Side-chain replacements in a helical minibinder against ClpS

The starting design was an 82-residue minibinder that laid its first and third helices against ClpS, the ATP-dependent Clp protease adapter protein, from the Rhizobium/Agrobacterium group. Helix 1 ran past the target's E37, I41, K44 and R48. Helix 3 covered a hydrophobic patch formed by the target's P35, F38, I41, L87 and F93, and reached the acidic E90 beside it.

Target sequence: MPRKDIALKPKQQTKLQLQKPKLYKVILNNDDYTPREFVTIVLKAVFRMSADTSHRVMMTAHKFGKAVVVVCTKDIAETKSTEANDLAKEADFPLLFTTEPEE

Starting binder: SSEEIQRLLDEQLQDLHELLDKIREGKLSREEAEKNLEKHKKQYEKLKKMVKKHGGSKEFREALTIIRALFKIFERILKRRQ

Predicted starting complex, target first:
């Protein structure tokens, strides 16, 4: 297939893309004490994950030590992490969600 | 028996997970969710007594802790929808 391999990104659009809001990752950190079922409950309740997605994210953290839960604006990332961490504290589990810049 | 307690704990946990899914999906009114939650709180008290009489394993007490945490989660969700 011949391409129309023309770069369709005008310089103006490239400059606008450089002004995008800074994004933050919410990170689920693995620990040896929080029951896996509680982790999936928090992912479903706070991050609105399906049962399948919550299980996959929980297993990613188990296998690799951490998992990215969501990428969003700083304010949302901090609000959701605080909400999740408060639930863990109330249940007396050491489960910890942290935030960090995407870059 | 230990097996009966385990089965009842698993059943209540499964039902609470399904309730959470319905609430997240917007499939229940606040009134329906509150009625379901109250029914589960009564069942929890029955199971708590059964676990105490059995002598209570760590696994049974952990399951009760998770159920109690789910009640707190449901209360937070329902409060925000006032």
């Amino acid at each position: 297939m011949p391409r129309k391999d023309i770069a369709l990104k005008p310089k103006q659009q490239t400059k606008l893309q450089l002004q995008k809001p800074k994004l933050y990752k919410v990170i689920l950190n693995n620990d040896d004490y929080t029951p896996r079922e509680f982790v999936t409950i928090v992912l479903k309740a706070v991050f609105r994950m399906s049962a399948d997605t919550s299980h996959r994210v929980m297993m990613t953290a188990h296998k690799f030590g951490k998992a990215v839960v969501v990428v969003c604006t700083k304010d949302i990332a901090e609000t959701k992490s605080t909400e999740a961490n408060d639930l863990a504290k109330e249940a007396d589990f050491p489960l910890l969600f942290t935030t960090e810049p995407e870059e | 028996s230990s097996e009966e307690i385990q089965r009842l704990l698993d059943e209540q946990l499964q039902d609470l997970h399904e309730l959470l899914d319905k609430i997240r999906e917007g499939k229940l009114s606040r009134e329906e969710a509150e009625k379901n939650l109250e029914k589960h709180k009564k069942q929890y008290e029955k199971l708590k007594k059964m676990v105490k009489k059995h002598g209570g394993s760590k696994e049974f007490r952990e399951a009760l802790t998770i159920i109690r945490a789910l009640f707190k989660i449901f209360e937070r969700i329902l409060k925000r929808r006032q």

All structures and effects on binding described here were computational calls, and none was measured. Replacements always refer to the binder, and the parent sequence means the best design up to that point.

The first mutant combined L13→K and I66→H, where the leucine had rested against the target's E37 and the isoleucine against its P35. In comparison to the parent sequence, it showed a large predicted loss of affinity. It could not be placed reliably on the target. Both replacements made a hydrophobic contact polar, and either could have been responsible.

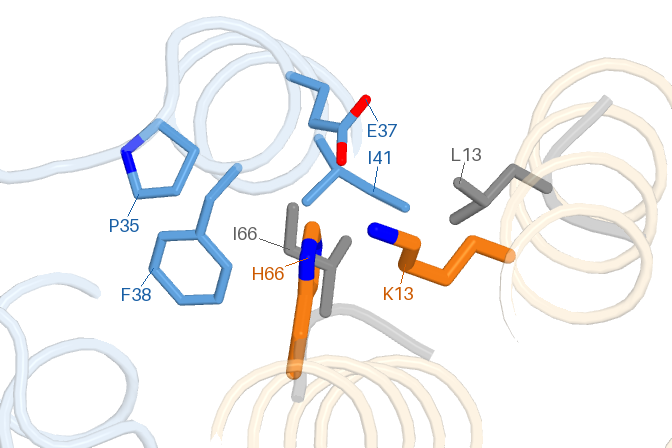
L13→K and I66→H near the target's P35, E37, F38 and I41, with old side chains gray, new ones orange and target residues blue. These views use one predicted model apiece and draw its polar contacts as dashes; a bond that most other predictions lack is treated as absent in the text.

L20→Y and D21→Q changed two neighbours of the target's K44, the leucine packed against it and the aspartate in a salt bridge with it. One would have expected this mutant to bind far more weakly than the parent sequence. Its position on the target was uncertain, perhaps through crowding by the tyrosine, loss of the charge, or both.

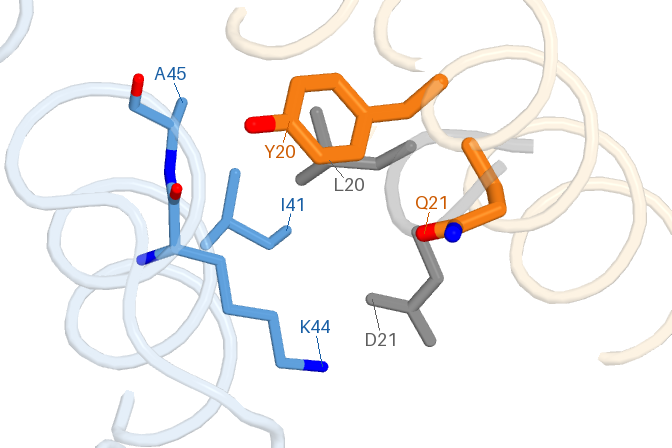
L20→Y and D21→Q beside the target's I41, K44 and A45.

D21→T altered that salt-bridging aspartate alone. In the model, it rendered the binder less sticky. The threonine kept no lasting contact with the target, which suggested that the charge pair with K44 had been useful.

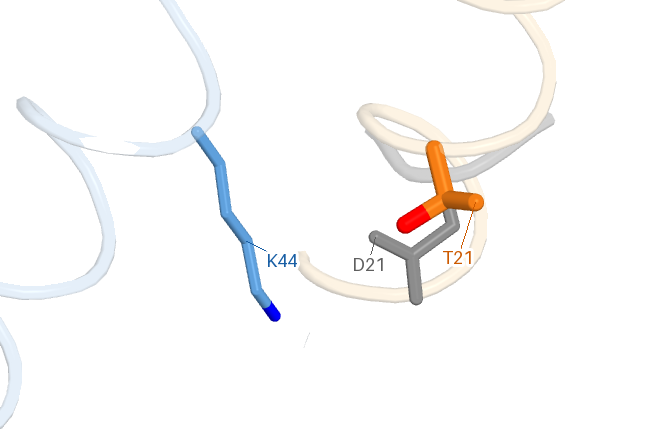
D21→T beside the target's K44.

I73→Y and R76→N replaced two residues lying on the target's L87, the arginine also pairing with its E90. Predicted affinity fell far below that of the parent sequence. No dependable binding arrangement emerged, so the added bulk at 73 could not be separated from the lost charge at 76.

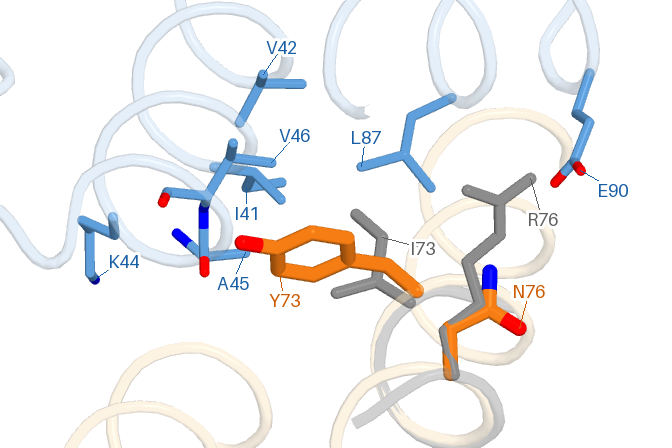
I73→Y and R76→N, overlaid on the parent's pose, near the target's V42, A45, L87 and E90.

The next mutant carried H17→D and A69→T. The histidine had hydrogen-bonded to the target's E37 and K44 and lain against E37 and I41, while the alanine had touched F38. The pair was expected to bind more tightly than the parent sequence. D17 formed a salt bridge with the target's K44, and T69 reached L87 as well as F38. Nearby, the binder's T65 and I66 gained contacts with the target's A91 and F38, and its K72 took over E90 from R76, which also left L87. The binder's L20 slipped off K44. Better charge matching and a fuller fit were both plausible explanations, and the two replacements went forward together.

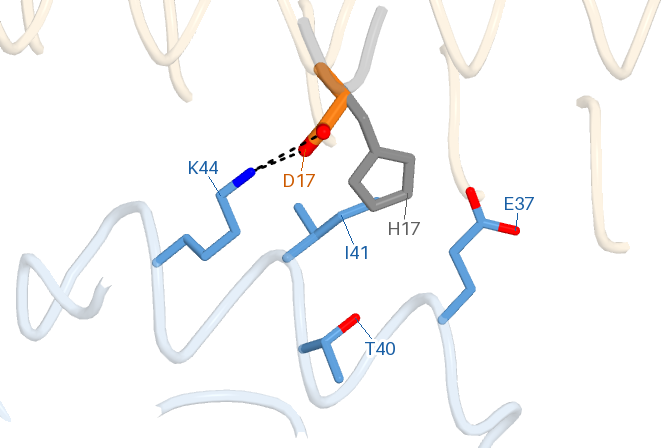
H17→D among the target's E37, T40, I41 and K44.

L20→Y was then combined with T69→Y. In the new parent, the leucine sat on the target's A45 and the threonine on F38 and L87. The tyrosines rendered the binder far less sticky by prediction, and it found no convincing position. The rings may have been too large for these sites, though neither was tested alone.

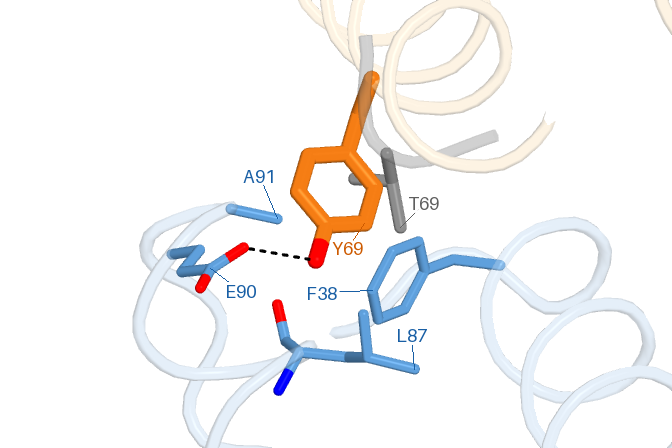
T69→Y near the target's F38, L87, E90 and A91.

K72→Q and R76→L removed two positive charges. The lysine had lain on the target's L87 and paired with E90, and the arginine had by now settled against E83 in a salt bridge. This mutant showed a computed loss of affinity relative to the parent sequence. Q72 only grazed E90 and L76 held no consistent contact, suggesting that this acidic edge preferred at least one basic partner.

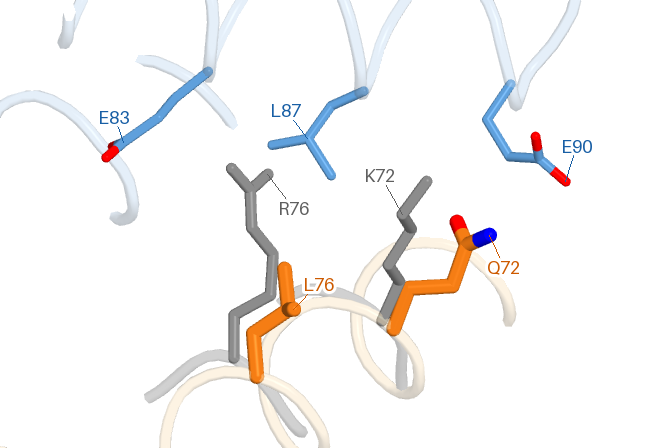
K72→Q and R76→L facing the target's E83, L87 and E90.

R80→K changed a residue in the binder's tail that also paired with the target's E83. The mutant was expected to bind about as tightly as the parent sequence, which was retained. The lysine made no persistent contact, so that salt bridge probably contributed little.

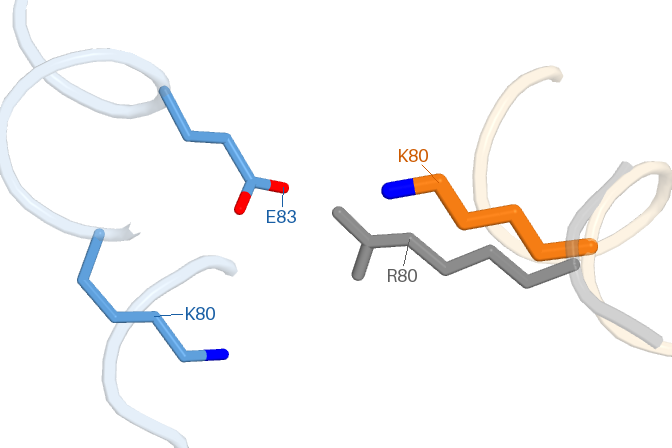
The binder's R80→K near the target's own K80 and E83.

D21→E and R76→I altered the partners of the target's K44 and E83, respectively. Together they made the modelled binder far less sticky. The glutamate lost hold of K44 despite keeping the charge, and the isoleucine only brushed E83. Losing two salt bridges at once was a likely cause.

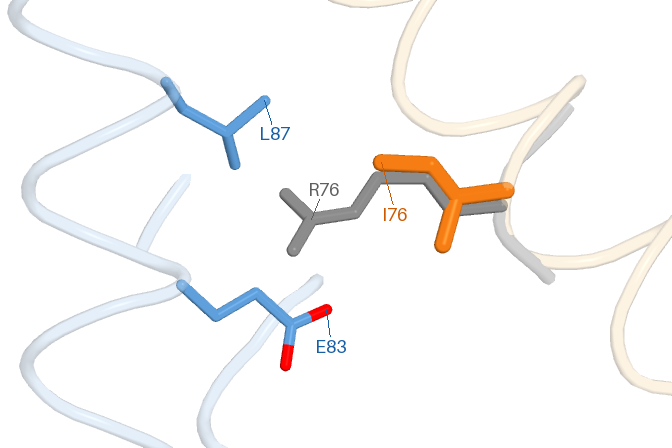
R76→I beside the target's E83 and L87.

E62→D shortened a side chain that rested on the target's P35. In comparison to the parent sequence, the mutant showed a predicted gain in affinity. The aspartate touched both P35 and F93, so with the charge unchanged, the shorter residue presumably fitted this end of the patch better. It was carried forward.

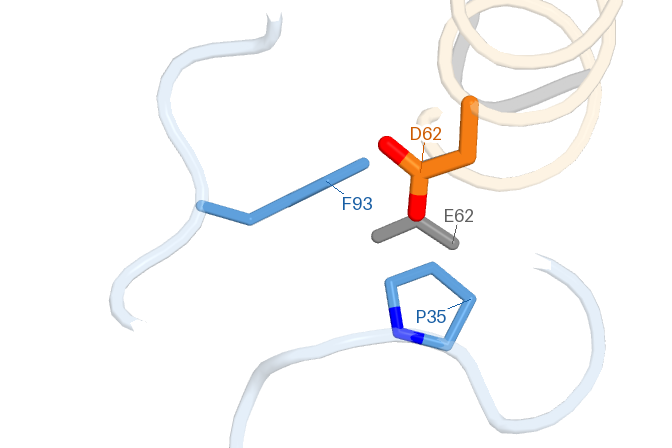
E62→D against the target's P35 and F93.

I66→L reshaped a residue seated on the target's P35 and F38. One would have expected weaker binding than from the parent sequence. The leucine kept F38 but traded P35 for E37 and I41, and the binder's D62 lost the target's F93. Moving the branch point outward apparently drew the packing away from P35.

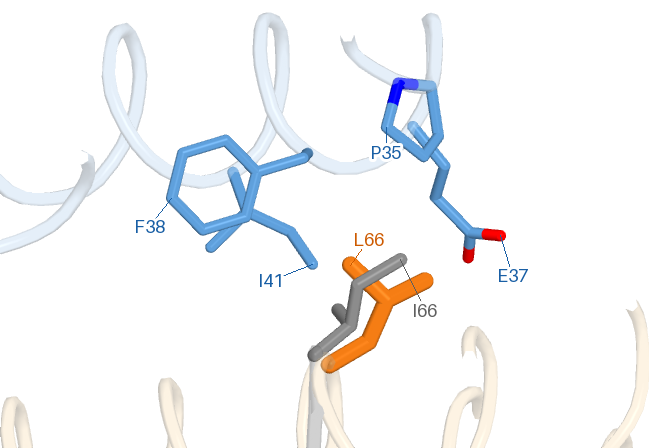
I66→L among the target's P35, E37, F38 and I41.

L13→F came with D21→M. The leucine had only skimmed the target's E37, while the aspartate still paired with K44. The calculation left the binder about as sticky as before, and the parent sequence stayed. F13 lay against the target's E37 and I41, and M21 lightly touched K44 and M49. New packing may have offset the lost salt bridge, or that bridge may have mattered less once D17 also engaged K44.

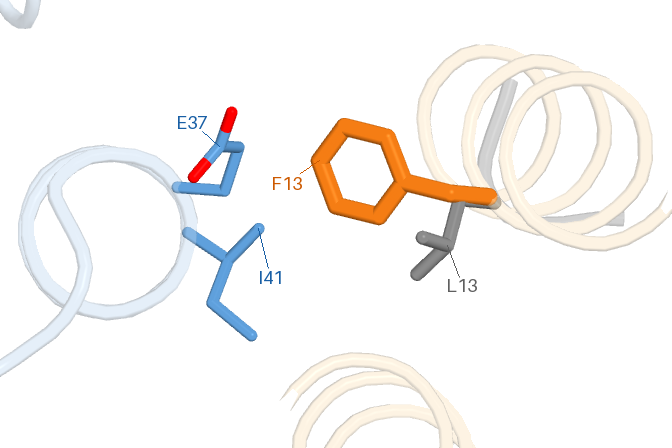
L13→F near the target's E37 and I41.

T65→A trimmed a residue lying on the target's A91 and F93. Predicted affinity rose above that of the parent sequence. The alanine kept both contacts, while the binder's I66 gained the target's F93 and its L20 returned to K44. The smaller side chain probably let the helix settle closer, and this mutant became the parent.

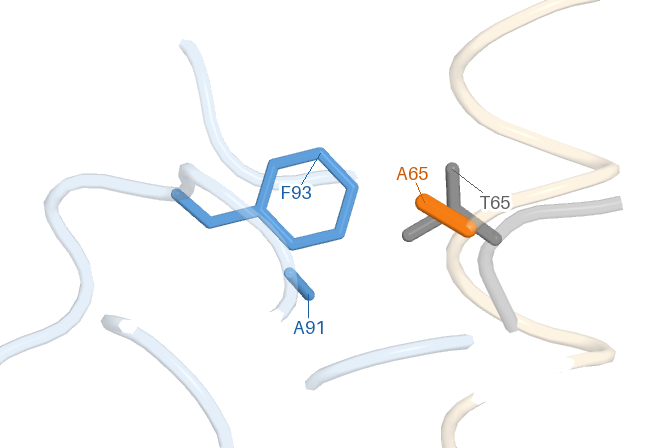
T65→A against the target's A91 and F93.

I66→V removed one carbon from the residue now touching the target's P35, F38 and F93. This mutant was expected to bind about as tightly as the parent sequence and was not adopted. The valine preserved all three contacts, and the binder's R24 gained a hydrogen bond to the target's K44 backbone. Given the leucine result, branching at the beta carbon seemed to matter more than size.

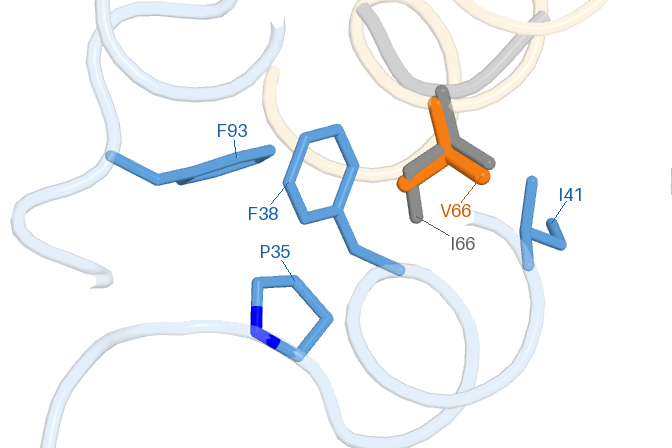
I66→V among the target's P35, F38, I41 and F93.

R24→L was paired with L37→V. The arginine had hydrogen-bonded to the backbone of the target's A45 and lain against A45 and the like-charged R48, whereas L37, in helix 2, had no regular target contact. The replacements rendered the binder stickier in the prediction, and both were kept. L24 packed against the target's K44, V37 stayed out of the interface, and the binder's R80 came near the target's R48. Relief of repulsion at 24 was plausible, but an indirect effect of V37 could not be excluded.

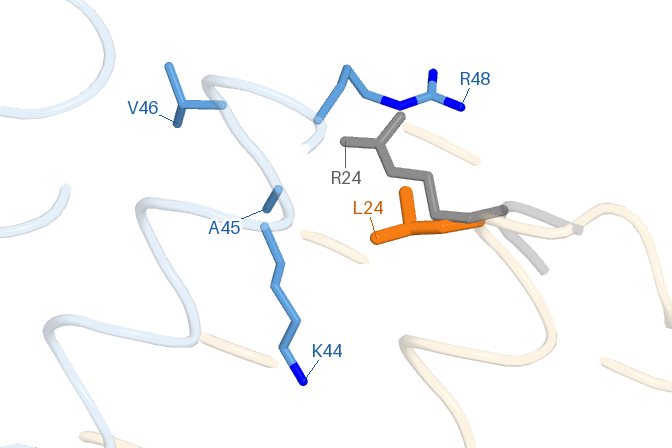
R24→L near the target's K44, A45, V46 and R48.

L24→M replaced the leucine just placed against the target's K44. The mutant showed essentially no change in computed affinity, and the parent sequence was kept. The methionine lay on the target's A45 and R48 instead, suggesting that either hydrophobic shape could serve.

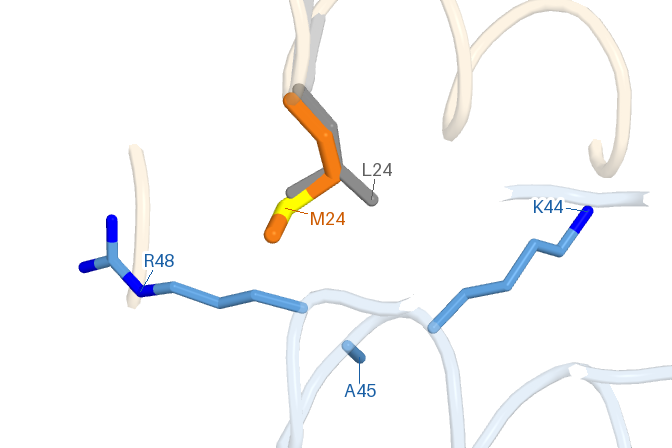
L24→M near the target's K44, A45 and R48.

The best design overall carried H17→D, R24→L, L37→V, E62→D, T65→A and A69→T. It had a confidently modelled interface and was predicted to bind far better than the starting design.

Final binder: SSEEIQRLLDEQLQDLDELLDKILEGKLSREEAEKNVEKHKKQYEKLKKMVKKHGGSKEFRDALAIIRTLFKIFERILKRRQ

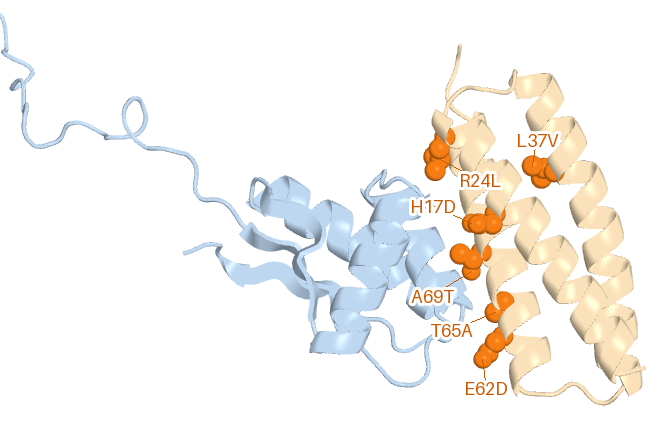
The final complex, with the target pale blue, the binder pale orange and the side chains that differ from the start as orange spheres.

The predictions favored compact side chains on helix 3 over the target's hydrophobic patch: aspartate at 62 on P35 and F93, alanine at 65 on F93, and isoleucine or valine at 66 on P35, F38 and F93. The best design continued that surface with T69 on the target's F38 and L87, L70 on I41, and I73 on A45 and L87. On helix 1, it surrounded the target's K44 with aspartates at 17 and 21 and leucines at 20 and 24, with methionine also acceptable at 24. Basic residues at 72 and 76 appeared to suit the target's E90 and E83, although only the K72 salt bridge remained in the final model.

The predictions argued against leucine at 66, threonine at 21, and removing several salt bridges together. Tyrosine at 20, 69 or 73, lysine at 13 and histidine at 66 also looked worth avoiding, though that evidence came only from double mutants.